Client: The target is an HPt domain-containing protein from Devosiaceae: MAVEPQVQLSQPSPQRPIDRVHLARQCLGDAHLEEEILRLFDTTIATYFDRLKLAESFDDLAANLHAIKGASVGVGAVSVAALARSMEAELRAGRPLRMEQVHDLGMAVEEVRGFIARFLAEAEG

The starting nanobody, numbered sequentially, is: QVQLQESGGGLVQAGGSLRLSCAASGGSLSFFVMAWFRQAPGKAREFAAGISTRTGSTDYEDSVKGRFTISRDNAKNTMYLQMNSLKPEDTAVYYCAAALFGFDPSDTNEDYYVYWGKGTQVTVSS

The predicted pose of the binder on its target:
């Protein structure tokens, strides 16, 4: 084996949109459950992000960010969870979200969705 | 929005039983892990029992194993916690919680659980 998983954690690494070890543990090592949860996450995260972009109230923004954070923690989408947590903290501190934060979250969501699409295509494939 | 409503709390003598219910409304059920957390006076809130709504897998905190049984009625969108052989140390506010994405009922991290009820008081007298 040329590469150990622990080496990847200690290096400036390529993006790992989903923590695969976490996902496997959440799915009890069952590949069918992993596919099921990823399909559900893909559609749900897209819906929540769309709602976030269209939110017209502080409460709607906070509710969508909270849901994005929790869903992302569940599947191991660590970058999305971290961004959502930071944005939620801004709202709790009484500060409005900046457009760049919403943009950065969108980029992280698209990266995760791209990973999921490739993962599912290979599994079906 | 998912909303969770607990019921069934109350005062009971040691050795007695109670059944808590948690009704979920306002959302899809297709991916939940549901759990009961409890917070005793002066202590941090802690995991008590969890169940995967998809696989039926369960997990329990050690001090309640064999005495508490978590179950779910998918048709009624309701989770239950049957609590038998209650002890004064079981006195706490019990919270229903639900996680969106996952099937691991043993995850005790509160950030995993997105939706929470307001809690129901259980008091076990000696």
């Amino acid at each position: 084996m040329a590469v150990e998983p622990q080496v990847q954690l200690s290096q400036p690494s390529p993006q790992r949109p989903i923590d695969r070890v976490h996902l496997a543990r959440q799915c009890l090592g069952d590949a069918h459950l992993e596919e099921e949860i990823l399909r559900l996450f893909d559609t749900t995260i897209a819906t929540y992000f769309d709602r976030l972009k269209l939110a017209e109230s502080f409460d709607d923004l906070a509710a969508n960010l909270h849901a994005i954070k929790g869903a992302s923690v569940g599947v191991g989408a660590v970058s999305v969870a971290a961004l959502a947590r930071s944005m939620e903290a801004e709202l709790r501190a009484g500060r409005p979200l900046r457009m760049e934060q919403v943009h950065d979250l969108g980029m992280a969501v698209e990266e995760v969705r791209g990973f999921i699409a490739r993962f599912l295509a290979e599994a079906e494939g | 929005q998912v909303q969770l409503q607990e019921s069934g709390g109350g005062l009971v003598q040691a050795g007695g039983s109670l059944r808590l219910s948690c009704a979920a409304s306002g959302g899809s059920l297709s991916f939940f892990v549901m759990a009961w957390f409890r917070q005793a006076p002066g202590k941090a809130r802690e995991f008590a029992a969890g169940i995967s709504t998809r696989t039926g897998s369960t997990d329990y905190e050690d001090s309640v194993k064999g005495r508490f049984t978590i179950s779910r009625d998918n048709a009624k969108n309701t989770m239950y916690l049957q609590m038998n052989s209650l002890k004064p140390e079981d006195t706490a506010v019990y919270y229903c919680a639900a996680a969106l994405f996952g099937f691991d009922p043993s995850d005790t991290n509160e950030d995993y659980y997105v939706y929470w009820g307001k809690g129901t008081q259980v008091t076990v007298s000696s």

Consultant: All structures and binding effects here are computed estimates, and none has been tested experimentally.

Client: The first variant makes S30R, T55S, L100Q and D104N in the binder. Of the old residues, only Leu100 reaches the target, grazing Ala71. What happens?

Consultant: Predicted binding is stronger, making this the current lead. The pose shifts: Arg30 in CDR1 forms a salt bridge with target Glu36, and Gln100 in CDR3 hydrogen-bonds to the backbone of target Ala71. Binder Asn104 and Tyr112 settle against target Leu28 and His22 respectively, while Ser55 has no steady partner. The new polar bonds plausibly help, though no change is tested alone.

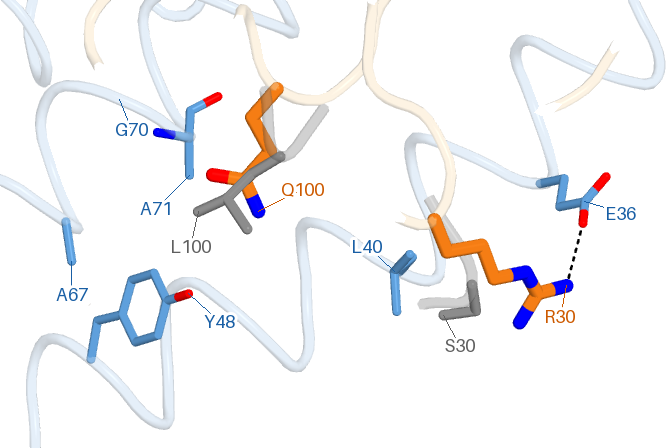
L100Q and S30R near target Glu36 and Ala71, with old side chains gray, new ones orange and target residues blue. Here and below, any dashes link polar atoms that lie close in one sampled model; the description keeps to bonds found in a majority of the models.

Client: What about G102E and Y112F? Gly102 brushes target Gln26, and Tyr112 rests on target His22 and Val73.

Consultant: It ranks far worse, with no reliable pose. The added negative charge or the missing hydroxyl could be responsible.

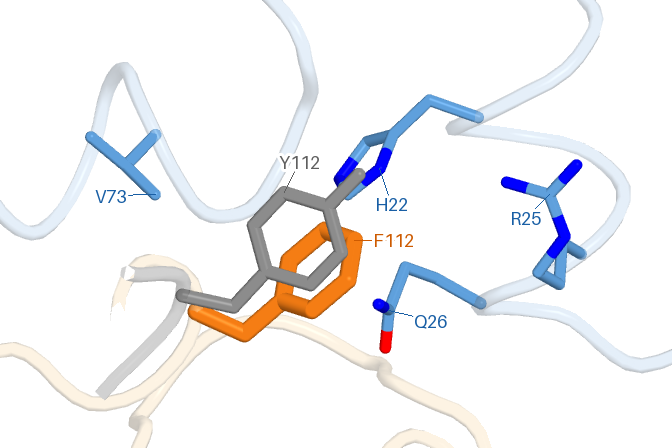
Y112F overlaid on the earlier pose, near target His22 and Val73.

Client: Next are Q100T, F103Q, N104G and Y112R. Phe103 bonds to target Gln26 through its backbone and packs against Cys27, Leu33 and Ile37. The others touch target Ala71, Leu28, His22 and Val73.

Consultant: Computed binding goes down sharply, and the placement is uncertain. Polar glutamine probably suits that greasy patch poorly, but the other changes may contribute.

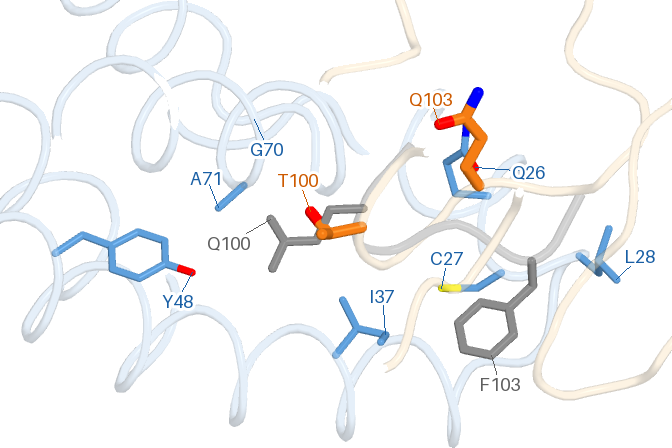
Q100T and F103Q on the earlier pose, near target Ala71 and Ile37.

Client: And F31Y, F101R, F103W and Y115E? Phe31 lies on target Glu36, Ile37 and Leu40; Phe101 on Ile37, Leu40, Phe41, Ala71, Gly74 and Val75; Phe103 on the Leu33 patch; Tyr115 on His66.

Consultant: This is much less likely to bind, by the model, which finds no convincing pose. Arg101 would bring a charge into a hydrophobic pocket, a likely cost among several.

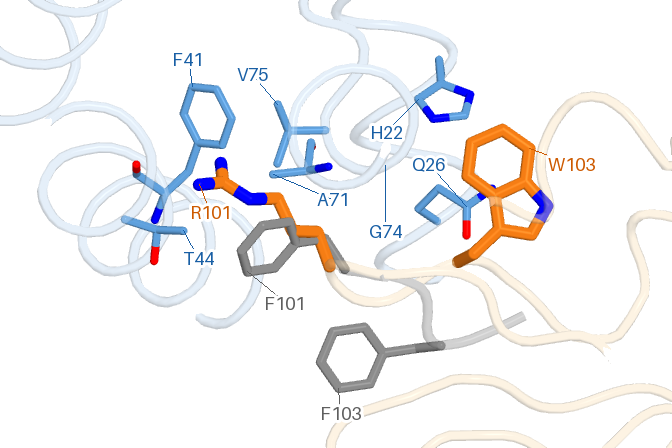
F101R and F103W on the earlier pose, near target Gln26, Phe41 and Val75.

Client: How does F103L fare alone, replacing the ring against target Cys27, Leu33 and Ile37?

Consultant: It ranks better and becomes the current lead. Leu103 keeps those contacts and a backbone hydrogen bond to target Gln26, while binder Asn104 gains one to the backbone of target Arg25. The patch evidently needs no aromatic ring, and the smaller leucine may let the loop sit more comfortably.

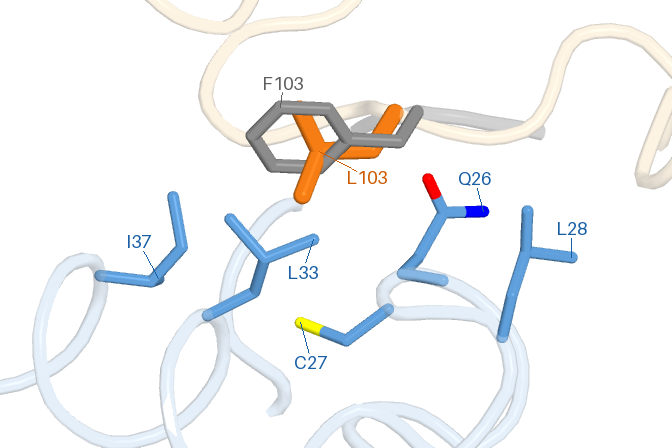
F103L beside target Cys27, Leu33 and Ile37.

Client: Now take L103Q, N104S, V114L and Y115F. Leu103 covers that patch, and Asn104 touches target Arg25, Gln26 and Leu28. Val114 bonds through its backbone to target His66 and meets Lys69 and Gly70; Tyr115 also touches His66.

Consultant: Predicted binding is far weaker, without a dependable pose. Glutamine at 103 is again a suspect, though not an isolated one.

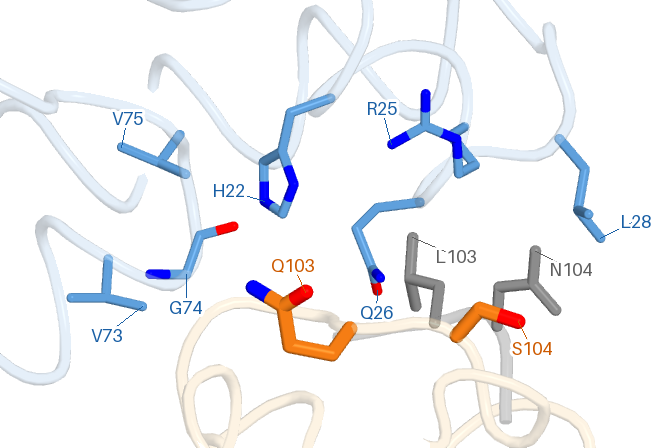
L103Q and N104S on the earlier pose, near target Arg25, Gln26 and Leu28.

Client: What if L103Q comes with F101E? Leu103 sits on the same patch, and Phe101 in its pocket, now also touching target Thr44.

Consultant: Computed binding drops steeply, and no pose is trustworthy. Both hydrophobic anchors turn polar, and burying them would probably cost favorable interactions with water.

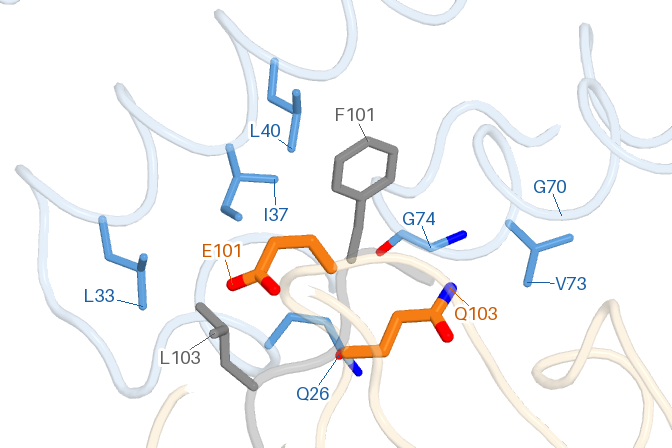
F101E and L103Q near target Leu33, Ile37 and Leu40.

Client: Consider D111Y and Y112E. Asp111 only skims target Val73, while Tyr112 packs against it and His22.

Consultant: The variant ranks much worse. Glu112 gains a salt bridge to target Arg25 and a hydrogen bond to Gln26 but leaves His22, and Tyr111 still only skims Val73. Binder Arg54 reaches target Leu33, while binder Asn104 loses Arg25 and Gln26. An exposed salt bridge may not repay such losses.

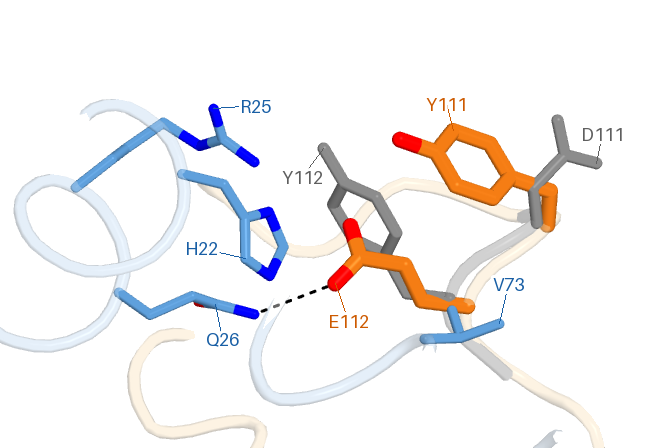
Y112E and D111Y near target His22, Arg25, Gln26 and Val73.

Client: And D111L by itself, at that light contact with target Val73?

Consultant: Predicted binding is much weaker. The nanobody docks differently, with Leu111 against target Asp60 and Ala63 and its backbone bonded to Arg51. Asp111's sparse contact doesn't explain this; it might support the loop's shape.

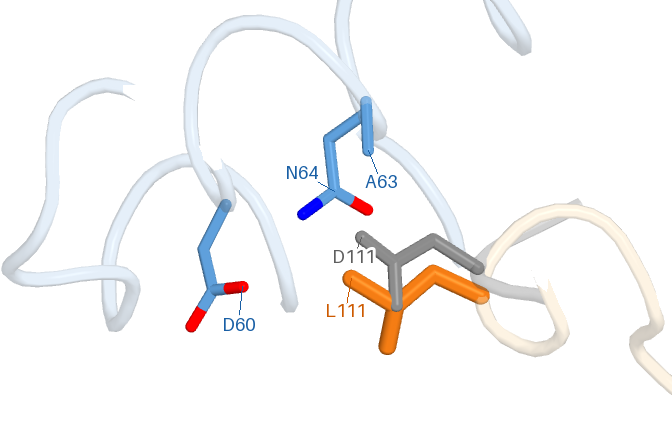
D111L near target Asp60 and Ala63, with the old binder laid onto the new pose.

Client: How about F101L, L103F, Y112F and Y115I? The old residues cover the target's Phe41 pocket, Leu33 patch, His22 and Val73, and His66, respectively.

Consultant: By the model, it is far less likely to bind. In a different pose, Leu101 keeps only target Ile37 and Gly74. Phe103 moves to target Ala67, Gly70 and Ala71, Phe112 to His66 and Ala67, and Ile115 to Leu40. Hydrophobicity alone seems insufficient without matching shape.

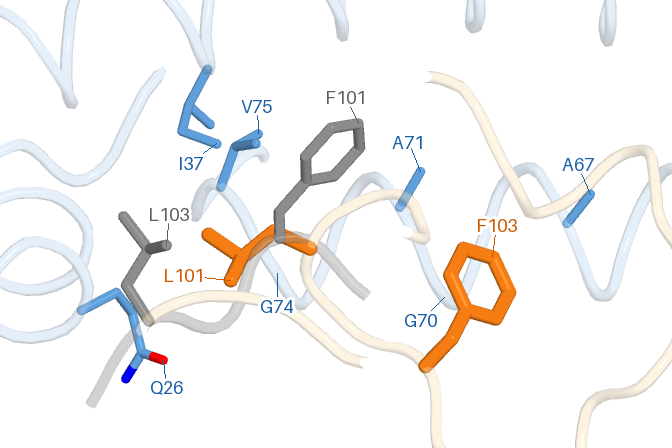
F101L and L103F near target Ile37, Ala71 and Gly74.

Client: Then come R30N, F31L, F101M and G102N. Arg30 pairs with target Glu36, Phe31 packs on Glu36, Ile37 and Leu40, Phe101 fills the pocket, and Gly102 grazes Gln26.

Consultant: Computed binding falls a long way, and the pose shifts. Met101 keeps most pocket contacts, but the salt bridge disappears and Leu31 has no steady partner. Binder Phe32 takes over target Ile37 and Leu40, and Asn102 and Gln100 bond to target Gln26 and Tyr48. These gains apparently cannot offset the losses, which include target Ala71 from Gln100 and target Arg25 and Gln26 from Asn104.

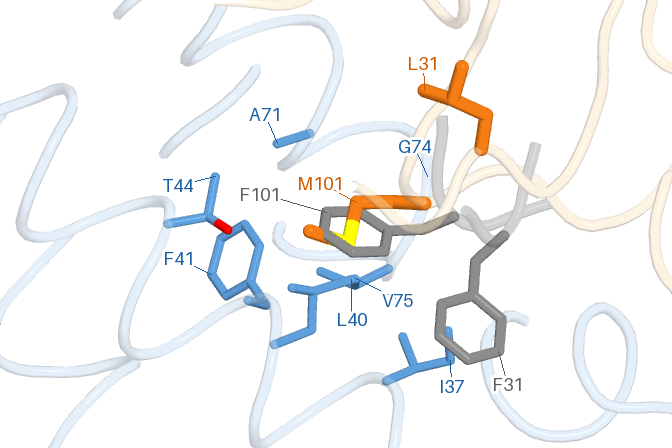
F101M and F31L near target Ile37, Leu40 and Phe41.

Client: What do R54G and G102R do? Arg54 in CDR2 brushes target Leu33 and Glu36, and Gly102 brushes Gln26.

Consultant: Predicted binding is stronger, so this becomes the current lead. Arg102 hydrogen-bonds to target His22 and Gln26 and packs on Gly74; Gly54 has no steady contact. Binder Arg30, Phe31 and Gln100 gain target Leu40, Leu33 and Tyr48 respectively, while Phe101 loses Ile37 and Asn104 loosens from Arg25 and Gln26. Arginine's reach and hydrogen-bond donors plausibly suit this polar rim, although removing Arg54 may also help.

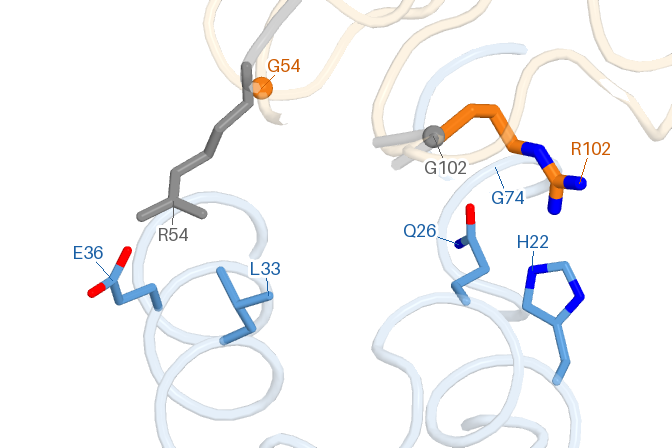
G102R and R54G near target His22, Gln26, Leu33 and Glu36.

Client: Next are R30F, Q100G, R102A and D111E. The old residues meet target Glu36 and Leu40, Tyr48 and Ala71, His22 and Gln26, and, faintly, Val73.

Consultant: It ranks far worse and cannot be placed with confidence. Removing the side chains that form the polar links is a likely cause.

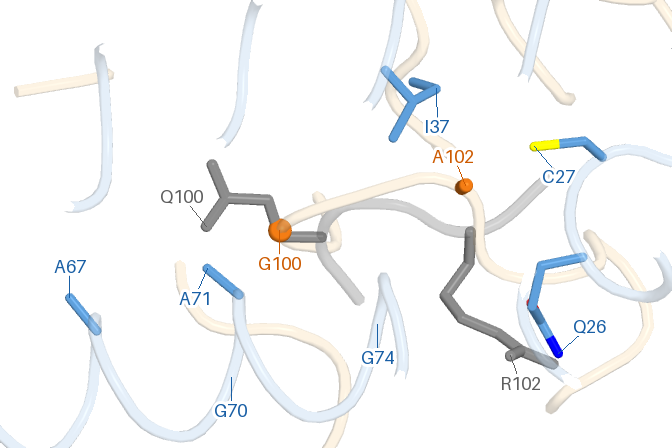
R102A and Q100G near target Gln26, Ala71 and Gly74.

Client: What about R30K, R102K, L103F and D107F? The arginines hold target Glu36, His22 and Gln26, Leu103 covers the Leu33 patch, and Asp107 has no steady contact.

Consultant: Predicted binding is much weaker, with no credible pose. Lysine keeps the charge but lacks arginine's broad hydrogen-bonding group, which might matter. Phe103 is already less favored, and Phe107 may add a cost.

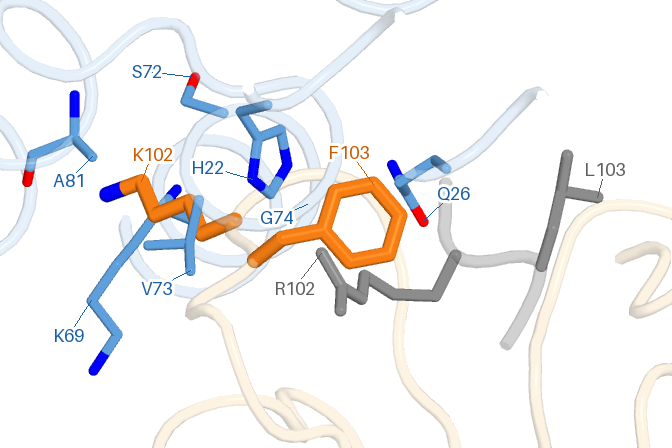
L103F and R102K on the earlier pose, near target His22, Gln26 and Gly74.

Client: And F31H, Q100L, R102G and E110P? Phe31 spans target Leu33 to Leu40, Gln100 bonds to Tyr48, Arg102 to His22 and Gln26, and Glu110 has no steady partner.

Consultant: The model makes it far less likely to bind and leaves the pose unresolved. Leucine and glycine cannot supply those side-chain bonds, and proline may distort the loop.

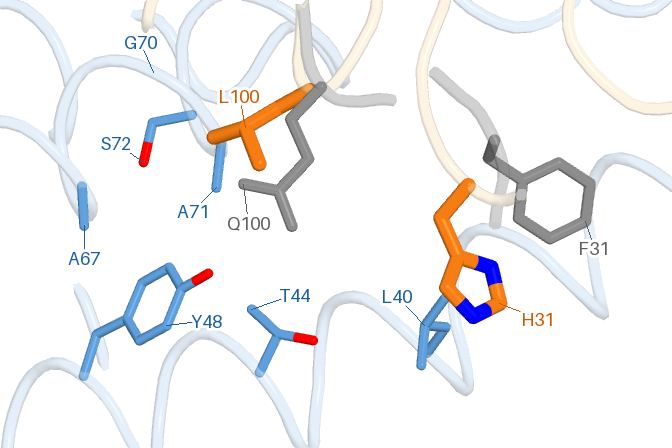
Q100L and F31H on the earlier pose, near target Leu40, Tyr48 and Ala71.

Client: Take F31V, R102Y, N104I and Y115F. Phe31 and Arg102 hold the same contacts, Asn104 grazes target Gln26, and Tyr115 grazes Tyr48, His66 and Ala67.

Consultant: Computed binding goes down substantially. Val31 loses steady contact, Tyr102 rests on target Gln26 without hydrogen bonds, and Ile104 and Phe115 remain marginal. Binder Phe32 reaches target Ile37, but packing on target Leu40, Ala71 and Cys27 thins. Valine is probably too short to replace the ring.

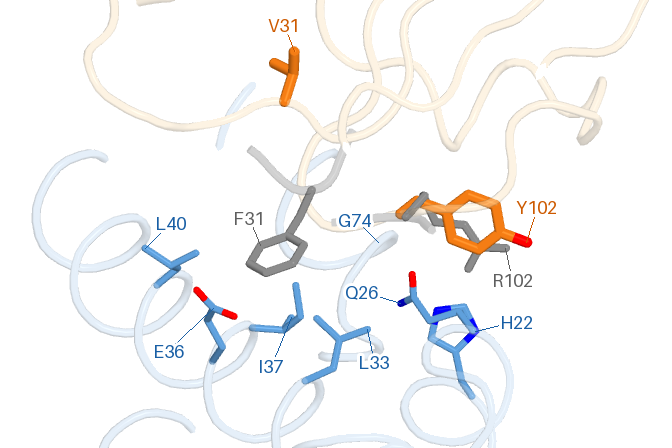
R102Y and F31V near target Gln26, Ile37 and Leu40.

Client: How do R30E, F31E, Y112L and V114W fare? The first pair lies around target Glu36, Tyr112 on His22 and Val73, and Val114 on His66 and Gly70.

Consultant: This ranks much worse, and no firm pose emerges. The glutamates would likely repel target Glu36, and tryptophan may crowd the helix at Gly70.

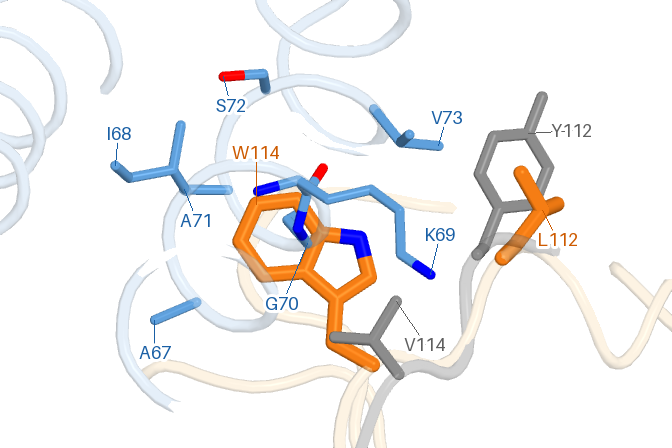
V114W and Y112L on the earlier pose, near target Lys69, Gly70 and Val73.

Client: What of F31H, G54R, Q100P and D111E? Phe31 spans target Leu33 to Leu40, Gly54 has no steady contact, Gln100 meets Tyr48 and Ala71, and Asp111 skims Val73.

Consultant: Predicted binding is far weaker. In a shifted pose, His31 bonds to target Glu36, Arg54 pairs with target Asp30, and Glu111 with target Lys69 and Arg85. However, Pro100 disengages, binder Arg102 loses target His22 and Gly74, and CDR1 leaves target Leu40. The new charge pairs apparently cannot compensate.

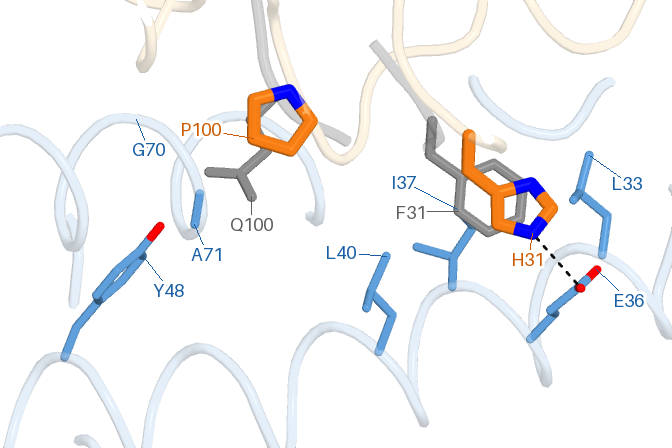
F31H and Q100P near target Glu36, Leu40, Tyr48 and Ala71.

Client: Which design comes out best overall?

Consultant: The one carrying S30R, R54G, T55S, L100Q, G102R, F103L and D104N. It ranks far better than the start, with a confidently predicted interface.

Its sequence is: QVQLQESGGGLVQAGGSLRLSCAASGGSLRFFVMAWFRQAPGKAREFAAGISTGSGSTDYEDSVKGRFTISRDNAKNTMYLQMNSLKPEDTAVYYCAAAQFRLNPSDTNEDYYVYWGKGTQVTVSS

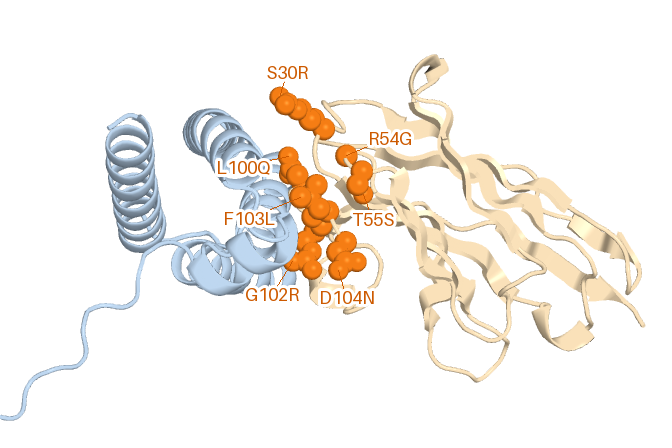
The final complex, with the target pale blue, the binder pale orange and side chains that differ from the start as orange spheres.

Client: So what does this target want from a binder?

Consultant: The predictions favor well-fitted hydrophobic anchors against its helices. Binder Phe101 fills the pocket of target Leu40, Phe41, Thr44, Ala71, Gly74 and Val75. Leucine beats phenylalanine at 103, against target Cys27, Leu33 and Ile37, and the Phe31 ring covers the neighboring surface.

Around these, they favor long polar side chains: Arg30 for target Glu36, Gln100 for target Tyr48, and Arg102 for target His22 and Gln26. Tyr112 packs on target His22 and Val73, and compact Val114 on Gly70. Backbone bonds from binder 101 and 103 to target Gln26, and from 114 to His66, complete the interface.

They disfavor polar or charged anchors, acids near target Glu36, smaller residues at 31, replacing Asp111, and peripheral salt bridges gained at the expense of existing contacts. Most of these preferences are inferred from combined changes; only F103L and D111L are assessed alone.